User: The target is the SSCRP protein from Trichophyton.

Target sequence: MRFFLASLLLAAAALVSADSGDKIGTLHTDRNCEPEGIDLFDNECTPNPGGSINLAVAGAVCYGFPDEACNEPTTTPDGVQFNNGCDSLDGLEGGDHFLKCFGGN

Starting minibinder: QKLTSKDVRIFRRLARPIKEINPELAKKVQRIFFASENMEAVIKELKISAEDFSEEERELVEKFIEKMEEELQ

Here is the predicted structure of the unmutated complex.
């Protein structure tokens, strides 16, 4: 981890509860992650723009929700896996107005 | 403390057998998981909800709770 001091070291320095709220990427209405996107934070219920996701971390699992509290998932318990970089949000159902993502894998 | 990606990985692994046997129960468990503040709250709510489950549903959920509690240790 010391070799990455100039990057995402907030996780290492913040042994105290840095998981939720870490920025893990951006969401876009465009399918190719064209600017501008909205910031995507770990474990934060976020409006689903429906186009693409640009992950800054190695991977994340996302779940889709129709509700703004992200309490009623429509995605299966397995979730939808995304990898680092730009990928489409087509794996989430089109009726899901919100999403939550969990990085770190 | 909020749910973490570790908590989600645990949930995904432990919920899979339930999904295969009883998809409706898996949906109930999943709803409780995402509606809860943290893993302690998930377990507490599942124990309360299990009072209304059938014997077969209760066996599946109690095994799930047991495995979840092991992961918190």
């Amino acid at each position: 981890m010391r070799f990455f001091l100039a990057s995402l070291l907030l996780a290492a320095a913040a042994l105290v509860s840095a998981d939720s709220g870490d920025k893990i990427g951006t969401l876009h209405t465009d399918r190719n992650c064209e600017p501008e996107g909205i910031d995507l934070f770990d474990n934060e219920c976020t409006p689903n723009p429906g186009g693409s996701i640009n992950l800054a971390v190695a991977g994340a699992v996302c779940y889709g929700f129709p509700d703004e509290a992200c309490n009623e998932p429509t995605t299966t318990p397995d979730g939808v896996q995304f990898n680092n970089g730009c990928d489409s949000l087509d794996g989430l159902e089109g009726g899901d107005h919100f999403l939550k993502c969990f990085g770190g894998n | 403390q909020k749910l973490t990606s570790k908590d989600v990985r645990i949930f995904r692994r432990l919920a899979r057998p339930i999904k295969e046997i009883n998809p409706e129960l898996a949906k109930k468990v999943q709803r409780i998981f995402f509606a809860s503040e943290n893993m302690e709250a998930v377990i507490k709510e599942l124990k309360i909800s299990a009072e209304d489950f059938s014997e077969e549903e209760r066996e599946l959920v109690e095994k799930f709770i047991e495995k979840m509690e092991e992961e918190l240790q």

Advisor: All structures and outcomes here are computational predictions, and none comes from an assay.

User: What does Leu3→Ile + Phe34→Met + Ala35→Ser + Glu66→Lys do to the binder?

Advisor: It is predicted to be tolerated, ranking about level with the starting design, which remains the current lead. In helix 2, Met34 keeps phenylalanine's packing against the target's Tyr63, Phe65 and Phe102, loses Pro73 and adds a backbone hydrogen bond to Lys100. Another hydrophobic side chain apparently can serve here. Ile3, in the opening loop, trades a backbone hydrogen bond to target Asn43 for packing on Phe102. Ser35 touches target Asn71 as alanine did, and position 66 in helix 4 has no lasting contact.

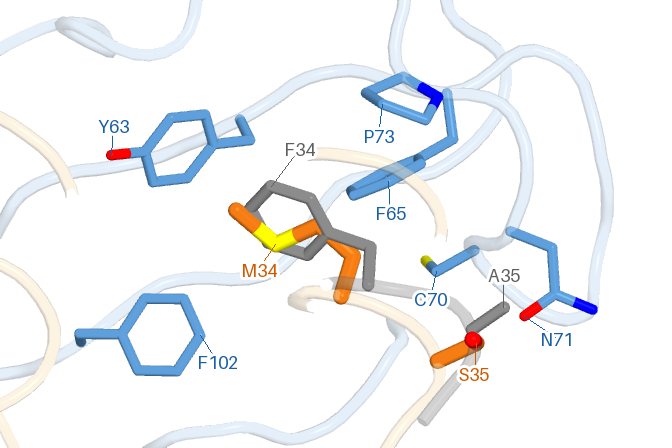
Phe34→Met and Ala35→Ser near target Tyr63, Phe65, Asn71 and Phe102, with old side chains gray, new ones orange and target residues blue. Each close-up shows one of several predicted models, with close polar atoms joined by dashes; the description keeps to bonds found in a majority of the models.

User: What about Arg16→Gln + Gln30→Asp + Arg31→Gly + Phe34→Gln?

Advisor: This mutant ranks far worse, and the model cannot place it reliably. It removes the salt bridge from Arg16 in helix 1 to target Asp78 and the aromatic packing of Phe34. It also replaces Gln30 in helix 2, which rests on the target's Pro73 and Pro77 and hydrogen-bonds to the Thr75 backbone. Arg31 only grazes the target. No single mutation can be blamed.

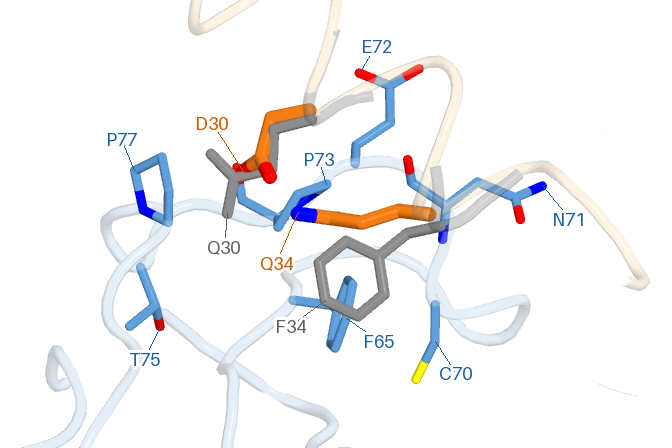
Phe34→Gln and Gln30→Asp, overlaid on the earlier pose, near target Phe65, Pro73, Thr75 and Pro77.

User: And Arg12→Gln + Phe34→Met?

Advisor: Predicted binding is weaker, with no dependable pose. Arg12, in helix 1, normally lies against the target's Val61 and Asp78 and hydrogen-bonds to the Asp78 backbone. Since Met34 is tolerated in the first mutant, suspicion falls on the shorter, uncharged Gln12, though it is not isolated here.

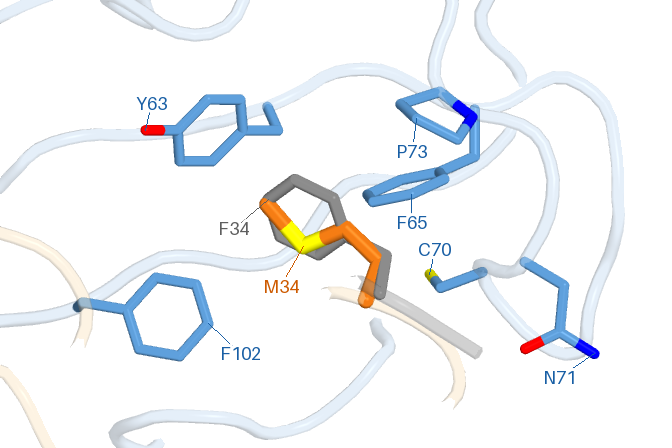
Phe34→Met among target Tyr63, Phe65, Pro73 and Phe102.

User: How does Arg12→Lys fare alone?

Advisor: It is less likely to bind, by the model, and its placement is uncertain. Lysine keeps the positive charge, so the target's Val61 and Asp78 probably favor arginine's flat guanidinium group, with its broader packing surface and extra hydrogen-bond donors.

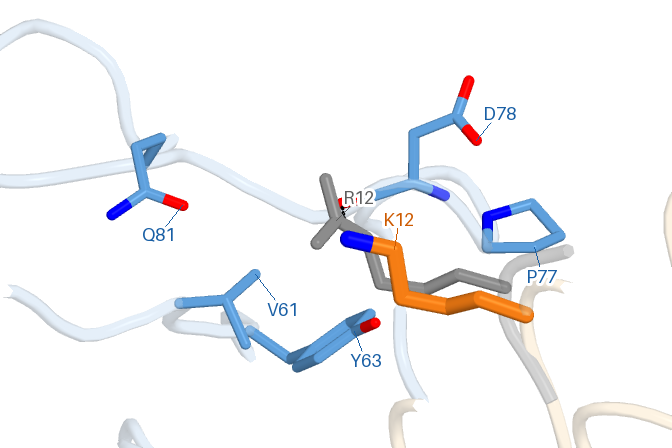
Arg12→Lys beside target Val61, Tyr63 and Asp78.

User: What happens with Gln30→Arg?

Advisor: It is computed to be highly unfavorable, leaving no trustworthy pose. Glutamine fits against the target's Pro73 and Pro77 while bonding to the Thr75 backbone. A longer, charged side chain may be hard to accommodate against those nonpolar rings.

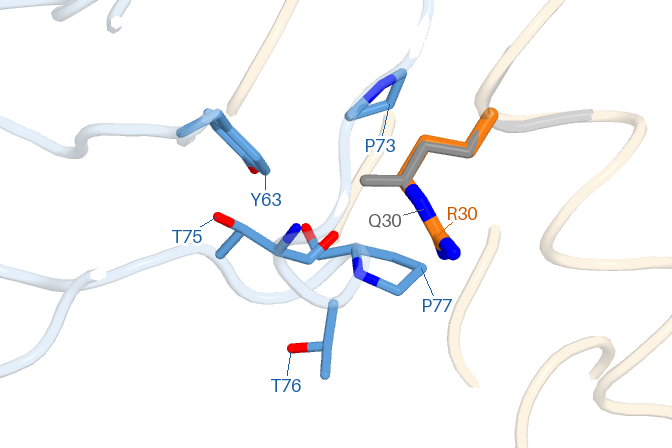
Gln30→Arg, overlaid on the earlier pose, near target Pro73, Thr75 and Pro77.

User: And Arg9→Asn?

Advisor: Predicted binding is stronger, and this becomes the current lead. Arg9, in helix 1, packs against the target's terminal Asn105, whereas Asn9 only brushes Gly104. The contacts do not explain the gain.

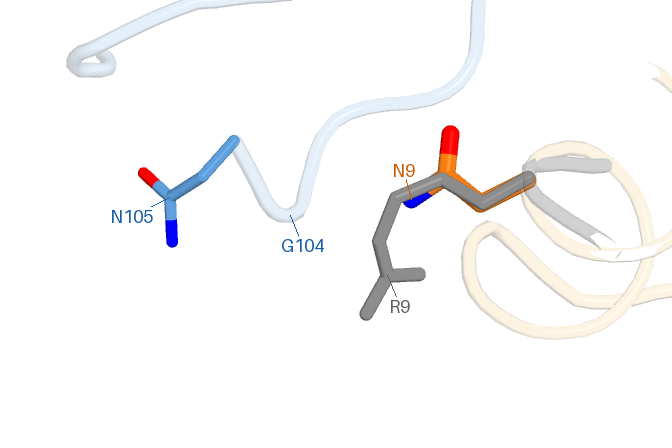
Arg9→Asn beside target Gly104 and Asn105.

User: What does Arg12→Lys + Ala15→Leu do?

Advisor: It ranks worse than the current lead. Lys12 holds on to target Asp78, including the backbone hydrogen bond, but loses Val61. Further along helix 1, Leu15 packs on target Pro77, which alanine scarcely reaches, while the binder's Phe11 loses that proline. One contact seems merely to replace another.

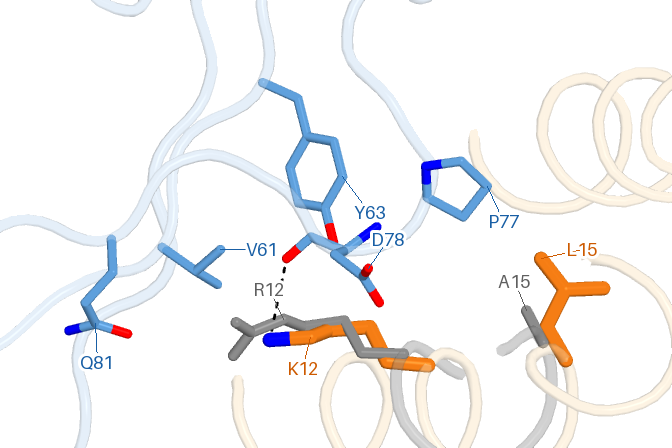
Arg12→Lys and Ala15→Leu near target Val61, Pro77 and Asp78.

User: How about Phe11→Met + Gln30→Phe?

Advisor: The pair is predicted to be damaging. Met11 in helix 1 gives up phenylalanine's contact with target Pro77. Phe30 touches Pro77 but loses Pro73, and its ring cannot make the hydrogen bonds that Gln30 forms with the target's Thr75 and Thr76 backbone in the current lead. Either mutation could be responsible.

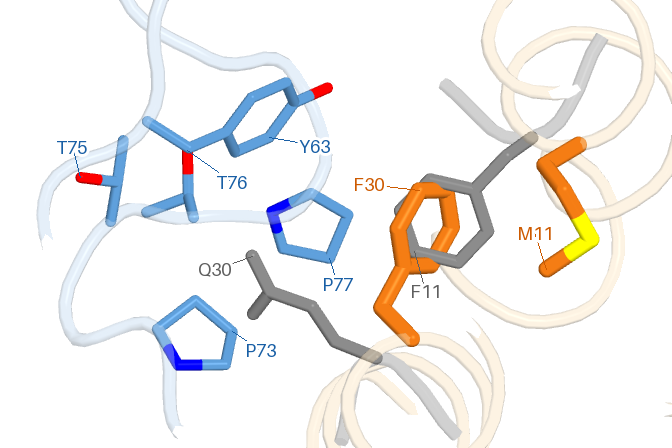
Gln30→Phe and Phe11→Met near target Pro73, Thr75, Thr76 and Pro77.

User: What of Arg12→Lys + Lys19→Phe + Arg31→Val + Phe34→Glu?

Advisor: Predicted binding is much weaker, and no reliable pose emerges. Besides replacing Arg12 and the peripheral Arg31, this removes the salt bridge between Lys19 in helix 1 and target Asp78. It also puts a carboxylate where Phe34 meets the target's aromatic rings, plausibly a costly place to bury charge, although the effects cannot be separated.

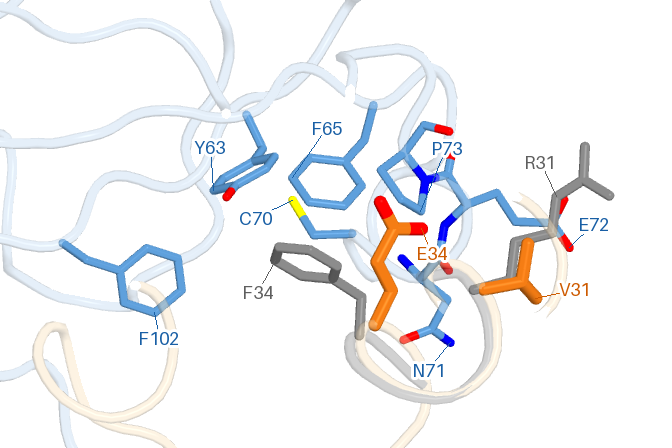
Phe34→Glu and Arg31→Val, overlaid on the earlier pose, near target Tyr63, Phe65, Pro73 and Phe102.

User: And Gln30→Asp by itself?

Advisor: By the model, it is far less likely to bind, with no convincing placement. Aspartate is shorter than glutamine and cannot donate hydrogen bonds to the target's backbone carbonyls at Thr75 and Thr76. Together with Arg30, this suggests that the site dislikes charge of either sign.

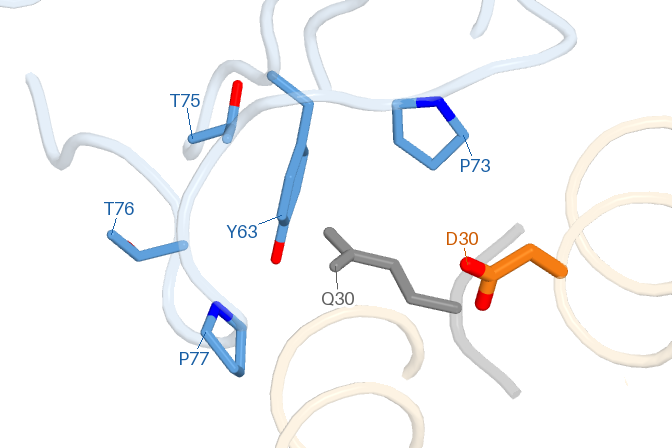
Gln30→Asp near target Pro73, Thr75, Thr76 and Pro77.

User: What comes of Lys19→Gln + Ala35→Ser?

Advisor: This is predicted to be advantageous and becomes the current lead. Gln19 gives up the salt bridge to target Asp78, keeps Pro77 and adds Thr76. Ser35 sits more firmly on target Asn71, while the binder's Ala15 now packs on Pro77 and Phe34 on Asn71. Closer packing may outweigh the lost ion pair, but neither mutation earns the credit alone.

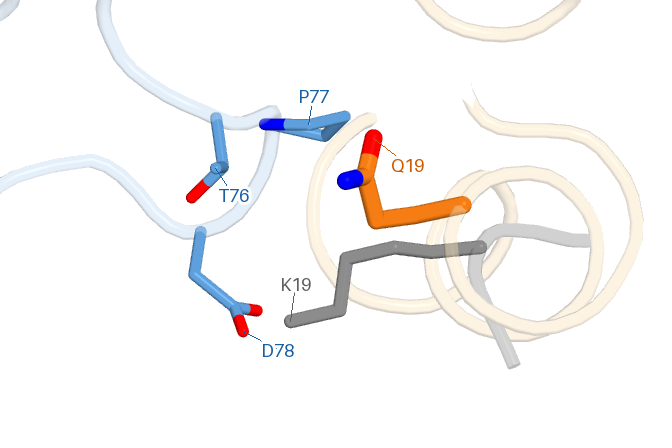
Lys19→Gln beside target Thr76, Pro77 and Asp78.

User: And Arg12→Tyr + Gln19→Met?

Advisor: It ranks far worse, and the model settles on no clear pose. Tyrosine's rigid, neutral ring may be unable to reproduce arginine's fit against target Val61 and Asp78. Met19 also changes the contact with the target's Thr76 and Pro77, so it may share the blame.

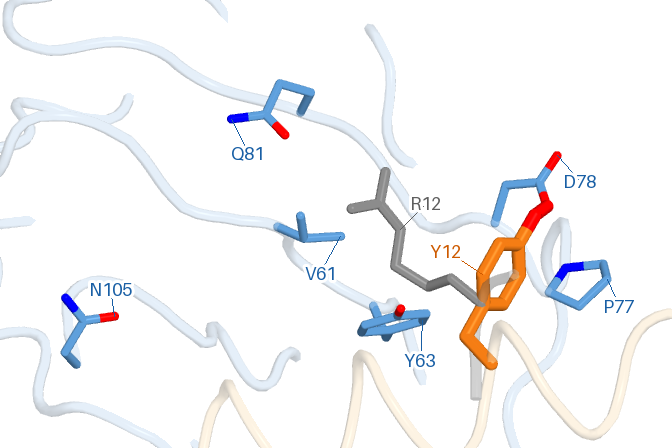
Arg12→Tyr near target Val61, Tyr63 and Asp78.

User: What does Arg12→Lys do in the current lead?

Advisor: Predicted binding is weaker. Lys12 still touches target Asp78 but loses both the backbone hydrogen bond and the packing on Val61. That supports the inference that positive charge alone is insufficient.

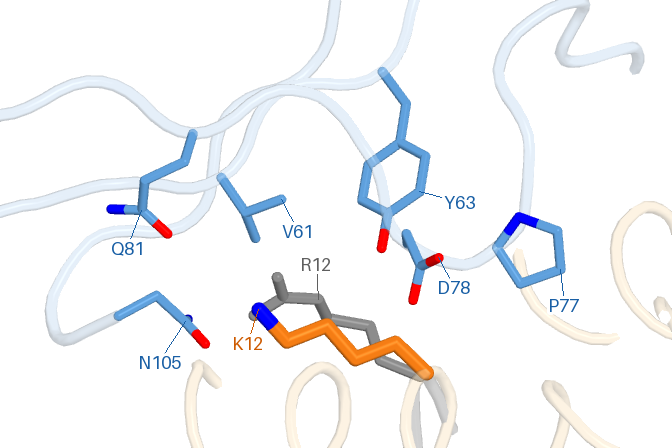
Arg12→Lys near target Val61, Asp78 and Gln81.

User: And Asn9→Lys + Arg12→Lys?

Advisor: The combination is computed to be unfavorable. In the current lead, Asn9 hydrogen-bonds to target Asn105. Lys9 packs on that residue and bonds to the Gly104 backbone instead, which does not rescue the design, as Lys12 again keeps only its packing on target Asp78.

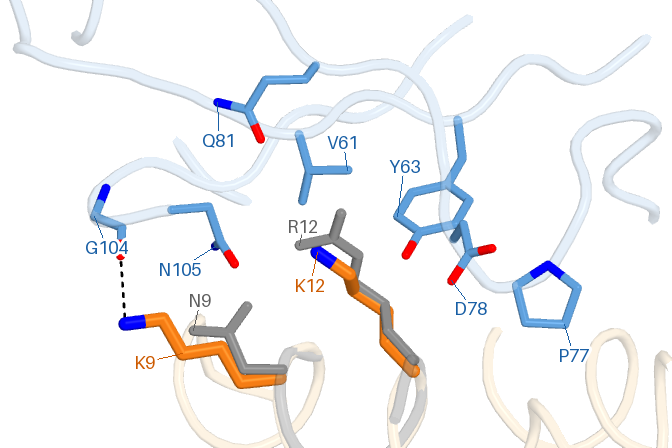
Arg12→Lys and Asn9→Lys near target Val61, Asp78, Gly104 and Asn105.

User: How does Ala15→Arg + Phe34→Arg turn out?

Advisor: It is predicted to be severely damaging, with no credible pose. The small Ala15 sits against target Pro77, and Phe34 covers the aromatic patch. Long, charged side chains probably suit these nonpolar surfaces poorly, though neither mutation is tested alone.

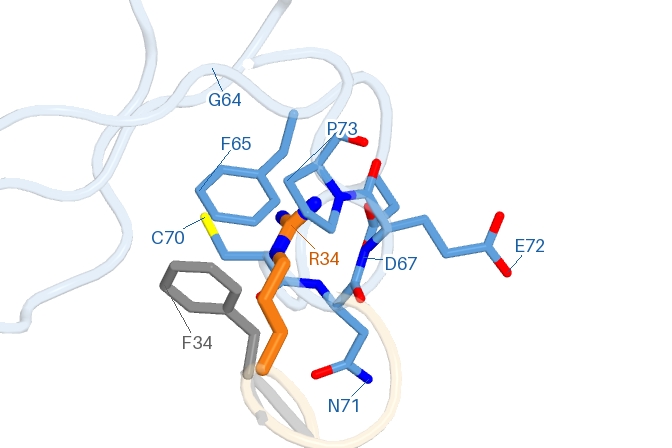
Phe34→Arg, overlaid on the earlier pose, near target Phe65, Asn71 and Pro73.

User: What about Arg12→His + Lys27→Glu + Arg31→Leu + Phe34→Asp?

Advisor: This mutant is much less likely to bind, by the model, and cannot be placed with confidence. In helix 2, Lys27 has no stable contact to lose, while Arg31 leans on target Glu72. The likelier causes are the short His12 at the target's Val61 and Asp78 and the charged Asp34 at its aromatic patch.

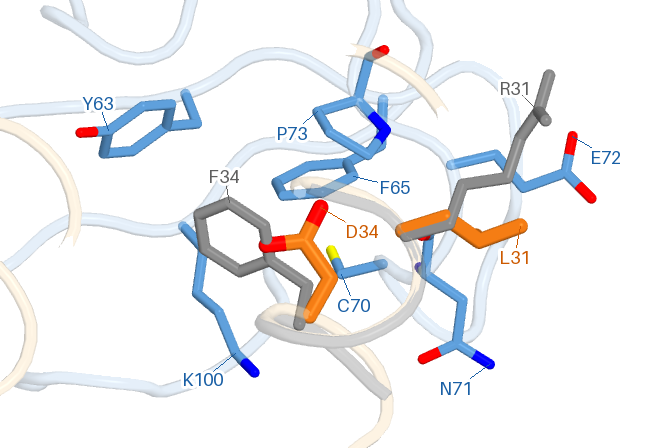
Phe34→Asp and Arg31→Leu, overlaid on the earlier pose, near target Tyr63, Phe65, Glu72 and Pro73.

User: And Ser5→Gly?

Advisor: It ranks better and takes over as the current lead. At the start of helix 1, Ser5 hydrogen-bonds to the target's Gly103 backbone. Gly5 instead bonds through its own backbone to target Asn105, and the binder's Asn9 loses its bond to that residue. Dropping the side chain may let the target's tail settle closer.

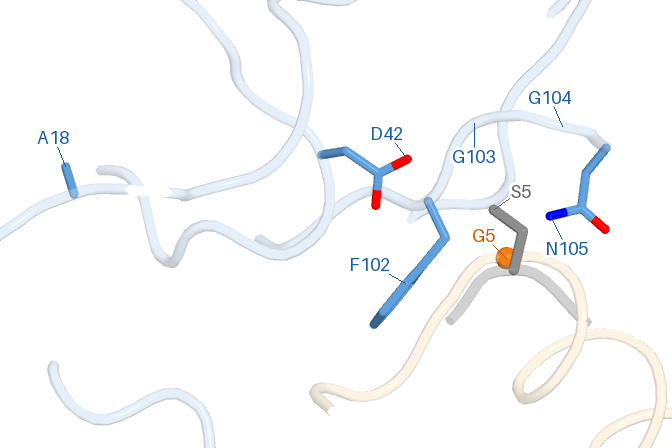
Ser5→Gly near target Phe102, Gly103, Gly104 and Asn105.

User: What does Val8→Trp do?

Advisor: Predicted binding is far weaker, with no reliable pose. Val8, in helix 1, nestles against the target's Tyr63 and Phe102. Tryptophan is also hydrophobic, but its large indole probably does not fit the space.

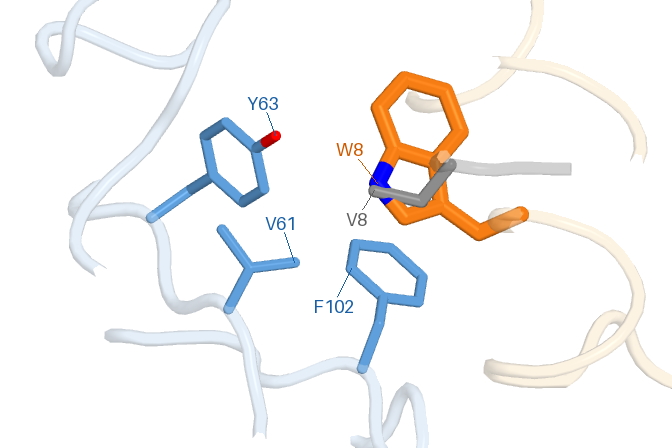
Val8→Trp beside target Val61, Tyr63 and Phe102.

User: And Lys2→Arg + Leu3→Ile + Lys27→Gln + Gln30→Leu?

Advisor: This is computed to be favorable and becomes the current lead. Leu30 gives up glutamine's hydrogen bonds but packs on the target's Tyr63, Pro73, Thr76 and Pro77. Gln27 bonds to the backbone of target Pro73 and Thr75, where lysine makes no steady contact. The pair seems to divide the packing and polar roles of Gln30, though no mutation is isolated.

In the binder's opening loop, Arg2 only skims the target and Ile3 keeps the backbone bond to Asn43. Elsewhere, Phe34 gains target Lys100, while Gln19 loses Pro77 and Ser35 loses Asn71.

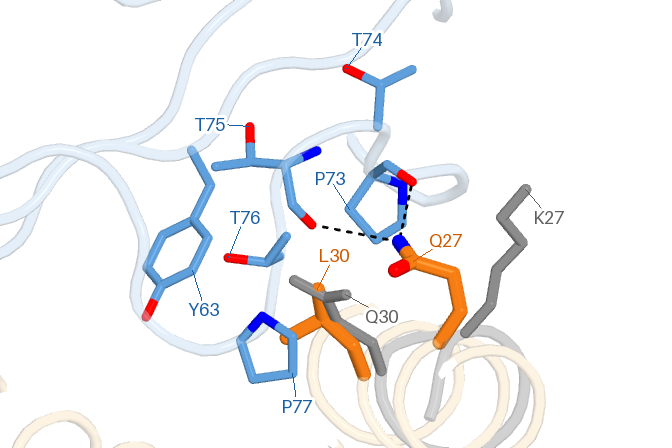
Gln30→Leu and Lys27→Gln near target Tyr63, Pro73, Thr75, Thr76 and Pro77.

User: Which design is best overall?

Advisor: That last mutant, which ranks far better than the start and has a confidently predicted interface. It carries Lys2→Arg + Leu3→Ile + Ser5→Gly + Arg9→Asn + Lys19→Gln + Lys27→Gln + Gln30→Leu + Ala35→Ser.

Final sequence: QRITGKDVNIFRRLARPIQEINPELAQKVLRIFFSSENMEAVIKELKISAEDFSEEERELVEKFIEKMEEELQ

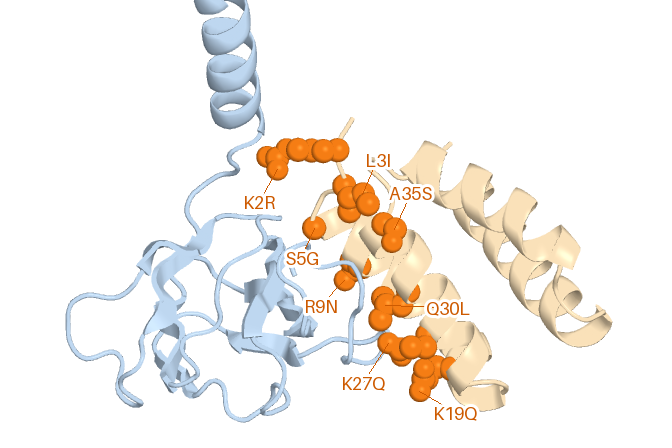
The final complex, with the target pale blue, the binder pale orange and side chains that differ from the start as orange spheres.

User: So what does this target want from a binder?

Advisor: In helix 1, the predictions favor a compact hydrophobic residue at position 8 against the target's Tyr63 and Phe102, and arginine specifically at 12 against Val61 and Asp78. Gly5 suits the target's tail, and asparagine is preferred to arginine at 9. The best design also keeps Ala15 on target Pro77 and the salt bridge from Arg16 to Asp78, while the one from position 19 appears dispensable.

In helix 2, they favor phenylalanine at 34, or possibly methionine, on the target's Tyr63, Phe65 and Phe102. Position 30 suits a medium-sized, uncharged side chain against target Pro73 and Pro77, with the best design pairing Leu30 with Gln27 to bond the nearby target backbone.

The predictions argue against replacing Arg12, even with lysine, against tryptophan's bulk at 8, and against charge at 30. Polar or charged residues at 34 also look risky, though that evidence comes only from combined mutations.